The target is a bacterial GIY-YIG domain-containing protein: MKSPCVYILSSKTKVLYIGVTSDLEARLWQHKQKKIPGFTTKYDITTLVHLELLPDMMQAIAREKQLKGWVRAKKIALILEHNPHWEDLSESWYRNSIIIPRDPSTSSG

The starting binder is a nanobody of 115 residues: QVQLVESGGALVQPGGSLRLSCAASGFTVSLVKMRWYRQAPGKEREWVAGMSPARGRTSYEDSVKGRFTISRDDARNTVYLQMNSLKPEDTAVYYCNVYSGIDYWGQGTQVTVSS

The predicted pose of the binder on its target:
Amino acid sequence: MKSPCVYILSSKTKVLYIGVTSDLEARLWQHKQKKIPGFTTKYDITTLVHLELLPDMMQAIAREKQLKGWVRAKKIALILEHNPHWEDLSESWYRNSIIIPRDPSTSSG
Amino acid sequence: QVQLVESGGALVQPGGSLRLSCAASGFTVSLVKMRWYRQAPGKEREWVAGMSPARGRTSYEDSVKGRFTISRDDARNTVYLQMNSLKPEDTAVYYCNVYSGIDYWGQGTQVTVSS
Repeated sequence: MKSPCVYILSSKTKVLYIGVTSDLEARLWQHKQKKIPGFTTKYDITTLVHLELLPDMMQAIAREKQLKGWVRAKKIALILEHNPHWEDLSESWYRNSIIIPRDPSTSSG
Repeated sequence: QVQLVESGGALVQPGGSLRLSCAASGFTVSLVKMRWYRQAPGKEREWVAGMSPARGRTSYEDSVKGRFTISRDDARNTVYLQMNSLKPEDTAVYYCNVYSGIDYWGQGTQVTVSS
């Protein structure tokens, strides 16, 4: 069973996208394969730079709204606190073009 | 829901070795910073080792550096602490931890080093 989470994606030029999901692996796969039309596809925003695991979707949605209200500098400070090298947190899922399979138990929500 | 379950704690003689395991569920261990802490009787819980997400950069408290090794098995979603050259001062309950928004802790596994 996947945990609710809030995540931040980044482009190479640090254009940021804040999202919420109960299935990060599936959602991130969709972002990296450009299957979600819109902002992240247009600006190639696919690097996972921040992740917060929340107890339920209600808390995750509330946190997402809070973060979206922050100015850019505050969002960057939050990311750098635990990811000072701006690394892709999901790198091991895609290292050497190997894709970690999605857990089928998350499909029902 | 996030769960952490430690195992592998035992009674060993000084100079011995143990490998602790932390089985994680509800999240993927490579996405978050994973840490080991320990708490000896009458002392505060102290950080022992950490592993960064993705590339798995490791860090250690000075007194265990060179003796302990944190590692990660992404396929099993498990973090390990290999403890070599154990000393009586390593006696403690060892905890696996993840911080990602809030702290999540396992229940701990007892390591006792005595002659």

Numbering runs sequentially along each chain and follows no antibody scheme. The site centers on a target strand bearing Leu51 and Leu53, which leads into a loop at Pro55. Around it lie the target's N-terminus, a helix spanning Leu24 to Leu28, and a stretch from His82 to Trp93 that mixes hydrophobic and acidic residues.

At the start, the nanobody's CDR3 loop hydrogen bonds to the strand's backbone, CDR1 rests against target Leu51, Leu53 and Trp93, and CDR2 meets target Glu87, Leu89 and Glu91. All structures and binding outcomes here are computed, with no experiment behind them. Each design mutates the current lead, meaning the best binder so far.

## Design 1: Ile102 to Leu

How does binding shift, if at all, when Ile102 is mutated to Leu?

Prediction: It shifts upward.

This CDR3 position rests against target Pro55 with either side chain. Leucine branches farther from the backbone and may fit the proline ring more comfortably. Binder Arg55 also gains a salt bridge to target Glu87, so the cause is uncertain. This design becomes the current lead.

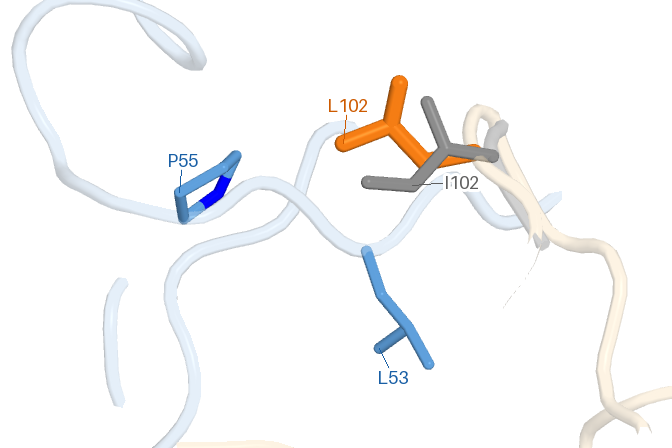
Ile102 to Leu beside target Leu53 and Pro55, with the old side chain gray, the new one orange and target residues blue. Throughout, dashed lines are the polar contacts of just the one model drawn; only those that persist from model to model count as bonds in the text.

## Design 2: Ala54 to Ser, Leu102 to Glu

Does the binder gain or lose affinity with Ala54 to Ser and Leu102 to Glu?

Prediction: It loses a great deal.

In the current lead, CDR2's Ala54 touches target Leu89 and Leu102 touches target Pro55. The mutant cannot be placed reliably on the target. Both mutations put polar groups at nonpolar contacts, so either could be responsible, and neither is kept.

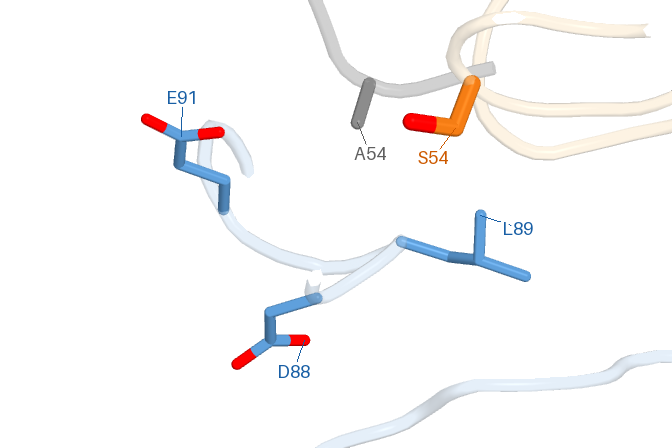
Ala54 to Ser near target Asp88, Leu89 and Glu91.

## Design 3: Leu31 to Phe, Arg55 to Asn

Do Leu31 to Phe and Arg55 to Asn together hurt binding?

Prediction: No, they help greatly.

In CDR1, Leu31 contacts target Leu51, Ser90 and Trp93. Phenylalanine keeps these partners and also reaches Leu24, Glu25 and Leu28 on the target helix, apparently filling a largely hydrophobic pocket. In CDR2, Asn55 gives up arginine's salt bridges to target Glu87 and Glu91 and only grazes Glu87. Meanwhile, binder Thr28 trades its contact with target Trp93 for a hydrogen bond to Glu25.

This design alone cannot divide the credit. Both mutations enter the current lead.

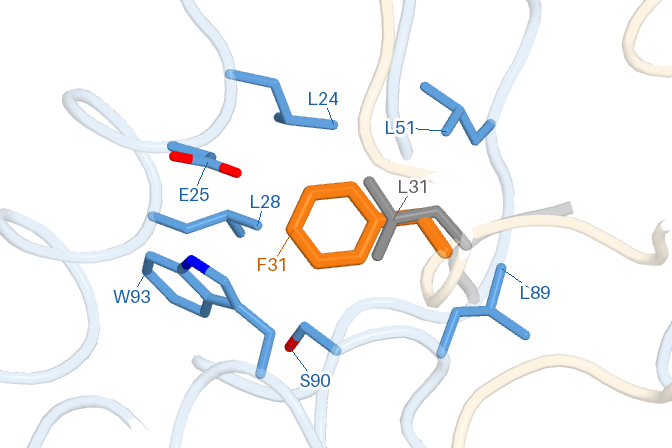
Leu31 to Phe among target Leu24, Glu25, Leu28, Leu51 and Trp93.

## Design 4: Phe27 to Leu

Up, down or flat: how does Phe27 to Leu affect binding?

Prediction: Down, by a wide margin.

Phe27 in CDR1 lies against target Leu53, and with leucine no dependable binding arrangement emerges. Hydrophobicity alone seems insufficient: the larger ring may both cover Leu53 and support the loop's shape. Phe27 stays.

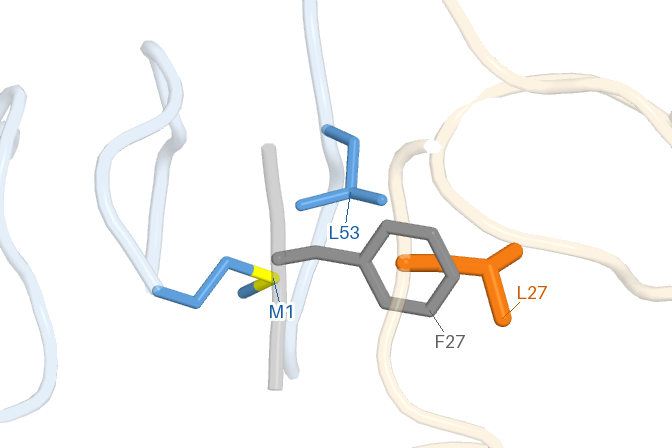
Phe27 to Leu with target Met1 and Leu53.

## Design 5: Tyr99 to Arg

Is Tyr99 to Arg an improvement or a regression over the current lead?

Prediction: Neither; it performs about on par.

Tyr99 in CDR3 leans on target His82, whereas arginine finds no lasting partner. That suggests the ring contact contributes little. The current lead keeps tyrosine.

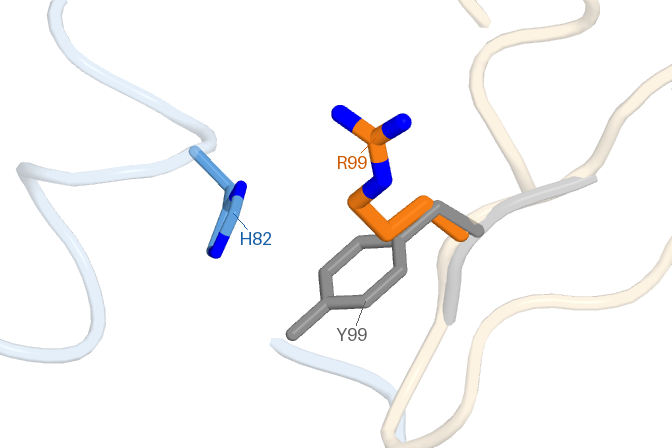
Tyr99 to Arg near target His82.

## Design 6: Phe31 to Asn

Which way, if any, does binding shift with Phe31 to Asn?

Prediction: It shifts sharply downward.

The ring that spans target Leu24, Leu28, Leu51 and Trp93 gives way to a small polar amide, and the binder's placement becomes uncertain. Asparagine probably neither fills the pocket nor repays the cost of shedding its water. It is not kept.

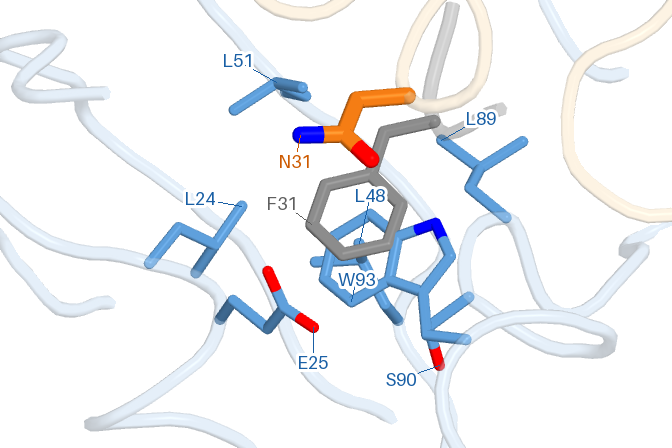
Phe31 to Asn among target Leu24, Leu48, Leu51 and Trp93.

## Design 7: Phe31 to Leu

Does Phe31 to Leu gain or lose affinity for the target?

Prediction: It loses affinity heavily.

Leucine touches target Leu51, Leu89, Ser90 and Trp93 but falls short of the helix bearing Leu24 and Leu28. Because binder Asn55 remains, this reversal isolates position 31 and suggests that phenylalanine supplies much of the gain in design 3. Phe31 stays.

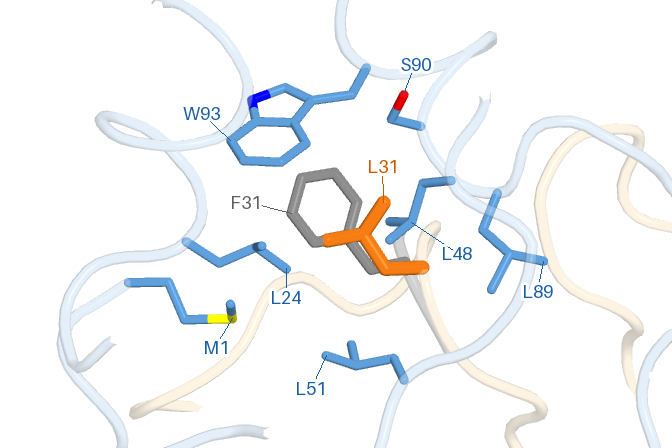
Phe31 to Leu among target Leu24, Leu51, Leu89 and Trp93.

## Design 8: Gly26 to Gln

Does Gly26 to Gln hurt binding?

Prediction: No, binding is essentially unchanged.

This CDR1 position keeps its main-chain hydrogen bond with target Ser3. Glutamine adds hydrogen bonds to the backbone of target Met1 and Lys2, and lies against Lys2. Such bonds at an exposed chain end may do little more than replace bonds to water. The current lead retains Gly26.

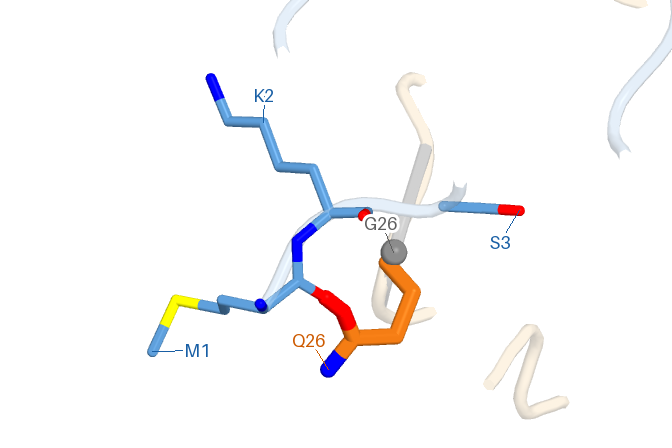
Gly26 to Gln beside target Met1, Lys2 and Ser3.

## Design 9: Tyr99 to Asp

Does binding go up, go down or stay flat with Tyr99 to Asp?

Prediction: Far down.

The ring that meets target His82 is removed, and no convincing complex forms. Since arginine gives up that contact harmlessly, the likelier problem is aspartate itself, perhaps its negative charge near an already acidic target surface. The mutation is dropped.

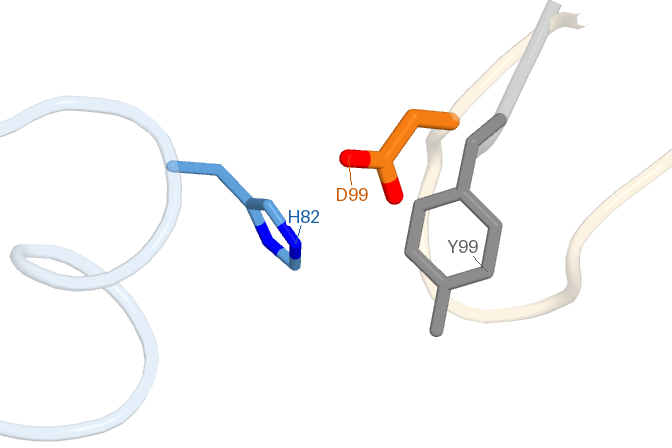
Tyr99 to Asp near target His82.

## Design 10: Phe27 to Val

For binding, is Phe27 to Val an improvement or a regression?

Prediction: A large regression.

As with leucine, replacing the ring beside target Leu53 leaves the binder without a reliable placement. Valine is smaller still, which fits a need for aromatic bulk here. Phe27 remains.

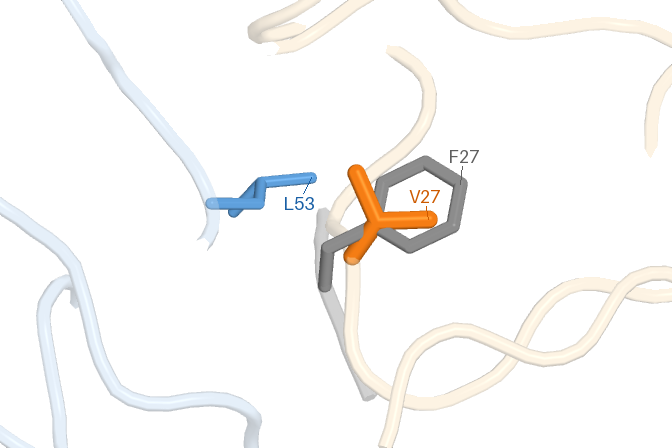
Phe27 to Val, laid onto the current lead's pose, beside target Leu53.

## Design 11: Asn55 to Asp, Tyr99 to Trp

How does binding shift, if at all, with Asn55 to Asp plus Tyr99 to Trp?

Prediction: It shifts steeply downward.

The current lead has Asn55 near target Glu87 and Tyr99 against target His82, while the mutant has no trustworthy bound structure. Aspartate might repel Glu87, or tryptophan might crowd His82. The effects cannot be separated, and both mutations are discarded.

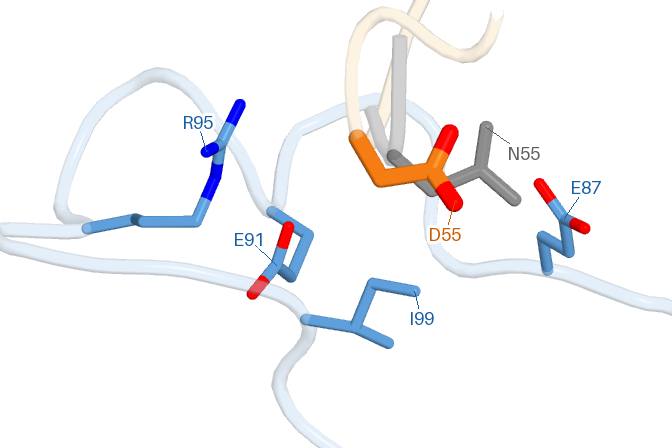
Asn55 to Asp with target Glu87, Glu91, Arg95 and Ile99.

## Design 12: Ser52 to Thr

Is affinity gained or lost with Ser52 to Thr?

Prediction: It is gained.

Neither residue at this CDR2 position holds a steady contact with the target, so local contacts do not explain the result. The added methyl group might steady the loop. Elsewhere, binder Gln1 gains a hydrogen bond to the backbone of target Pro55. Thr52 joins the current lead.

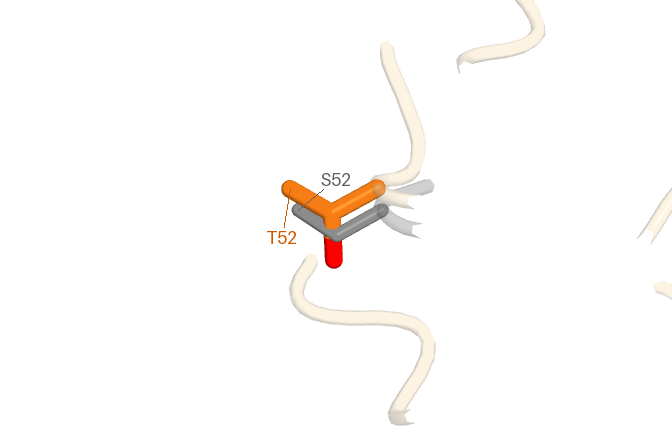
Ser52 to Thr, with no target residue close enough to be drawn.

## Design 13: Tyr104 to Leu

Does Tyr104 to Leu hurt binding?

Prediction: Yes, severely.

Tyr104 in CDR3 both presses against target Leu53 and hydrogen bonds to its backbone. Leucine has neither the hydroxyl nor the reach, which may be why the mutant settles into no clear position. Tyr104 stays.

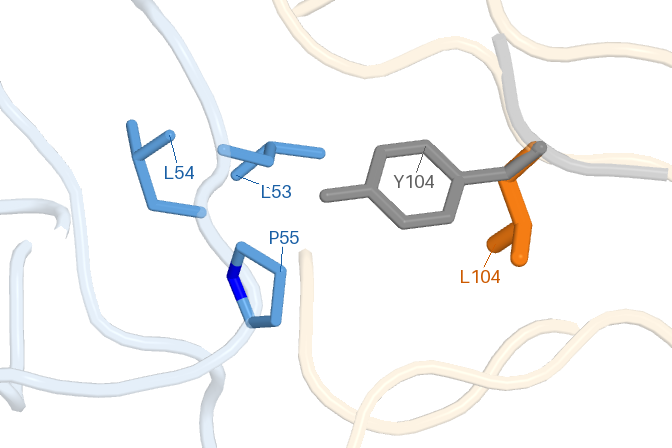
Tyr104 to Leu, laid onto the current lead's pose, near target Leu53, Leu54 and Pro55.

## Design 14: Asn55 to Asp, Tyr104 to Asn

Up, down or flat: where do Asn55 to Asp and Tyr104 to Asn take binding?

Prediction: Down, a long way.

No reliable complex emerges. Asparagine can donate a hydrogen bond but is probably too short to replace tyrosine at target Leu53, while Asp55 puts a like charge near target Glu87. Either may contribute, and neither is carried forward.

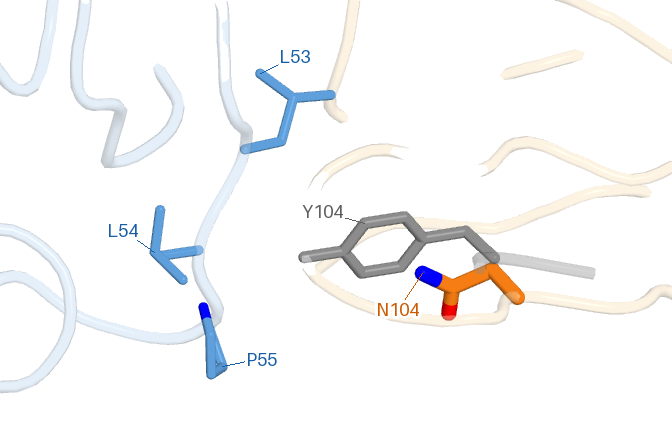
Tyr104 to Asn near target Leu53, Leu54 and Pro55.

## Design 15: Phe31 to Leu

With Thr52 now present, is Phe31 to Leu an improvement or a regression?

Prediction: A large regression.

Leucine loses the ring's contacts with target Leu24, Glu25, Leu28 and Leu48, though it picks up Leu89. The binder shifts, and its Gln1 loses hydrogen bonds to target Met1 and Pro55. As in design 7, the pocket appears to need the larger side chain, which is retained.

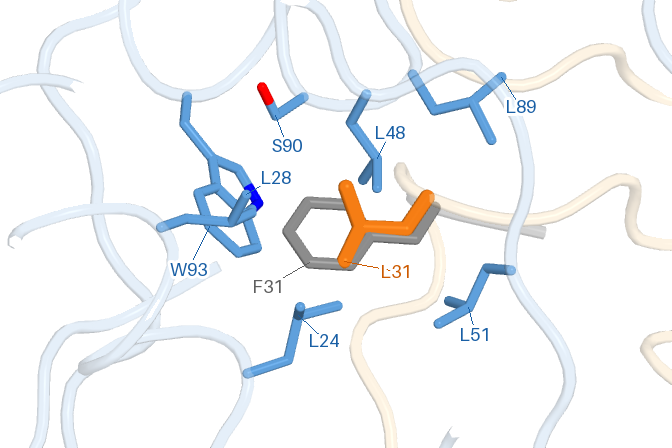
Phe31 to Leu among target Leu24, Leu28, Leu48, Leu51 and Trp93.

## Design 16: Phe27 to Leu

How does binding shift, if at all, when Phe27 to Leu is made alongside Thr52?

Prediction: It shifts far downward.

Without the ring against target Leu53, the binder again has no well-defined position. Thr52 evidently does not compensate, and the current lead stands.

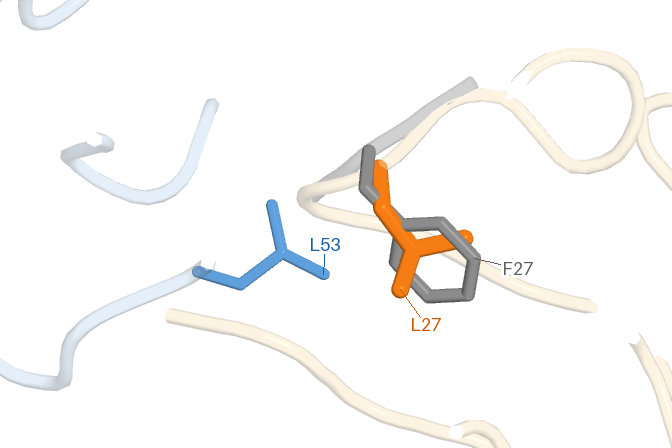
Phe27 to Leu, laid onto the current lead's pose, beside target Leu53.

## Design 17: Ser30 to His, Tyr104 to Asp

Does the binder gain or lose affinity with Ser30 to His and Tyr104 to Asp?

Prediction: It loses a great deal.

Ser30 in CDR1 only brushes target Leu89, Ser92 and Trp93, and histidine might crowd them. Asp104 removes the ring and hydroxyl that engage target Leu53. The mutant cannot be placed with confidence. Design 13 makes the loss of tyrosine a plausible cause, but histidine is not tested alone. Neither mutation is kept.

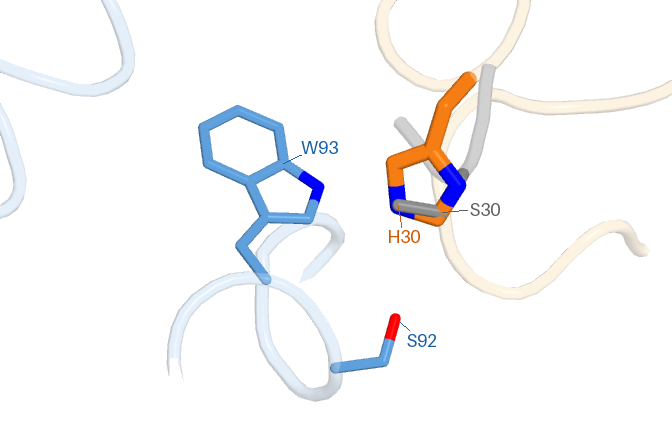
Ser30 to His beside target Ser92 and Trp93.

## What this target wants

The best binder overall is design 12, which carries Leu31 to Phe, Ser52 to Thr, Arg55 to Asn and Ile102 to Leu. Its interface is modelled with confidence, and its predicted binding is far better than the starting nanobody's.

Its sequence is: QVQLVESGGALVQPGGSLRLSCAASGFTVSFVKMRWYRQAPGKEREWVAGMTPANGRTSYEDSVKGRFTISRDDARNTVYLQMNSLKPEDTAVYYCNVYSGLDYWGQGTQVTVSS

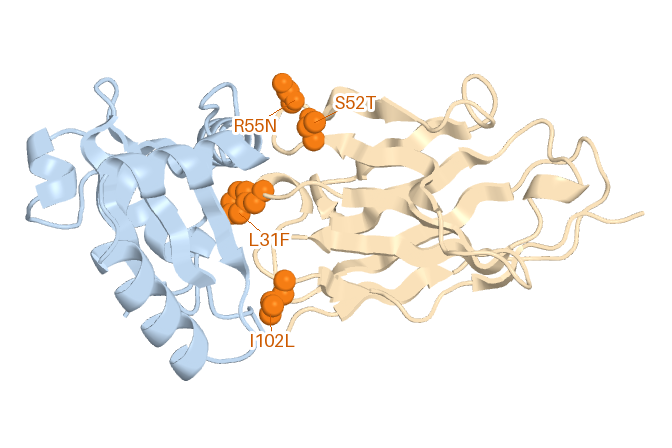
The final complex, with the target pale blue, the binder pale orange and side chains that differ from the start as orange spheres.

The predictions favor aromatic anchors at binder positions 31, 27 and 104. Phe31 fills the pocket lined by target Leu24, Leu28, Leu48, Leu51 and Trp93. Phe27 and Tyr104 cover target Leu53, while Tyr104 and binder Ser100 hydrogen bond to the strand's backbone. Around this core, they favor leucine at binder position 102, against target Pro55, and threonine at 52, whose benefit seems indirect. Binder Pro53 and Ala54 supply nonpolar contact with target Leu89.

The edges are more forgiving: the binder tolerates Gln26 or Arg99, and does well without Arg55's salt bridges. The predictions argue against shrinking any of the aromatic anchors, even to hydrophobic leucine, and against aspartate at 99. Acidic residues at 55, 102 and 104 also deserve caution, although each appears only alongside another mutation.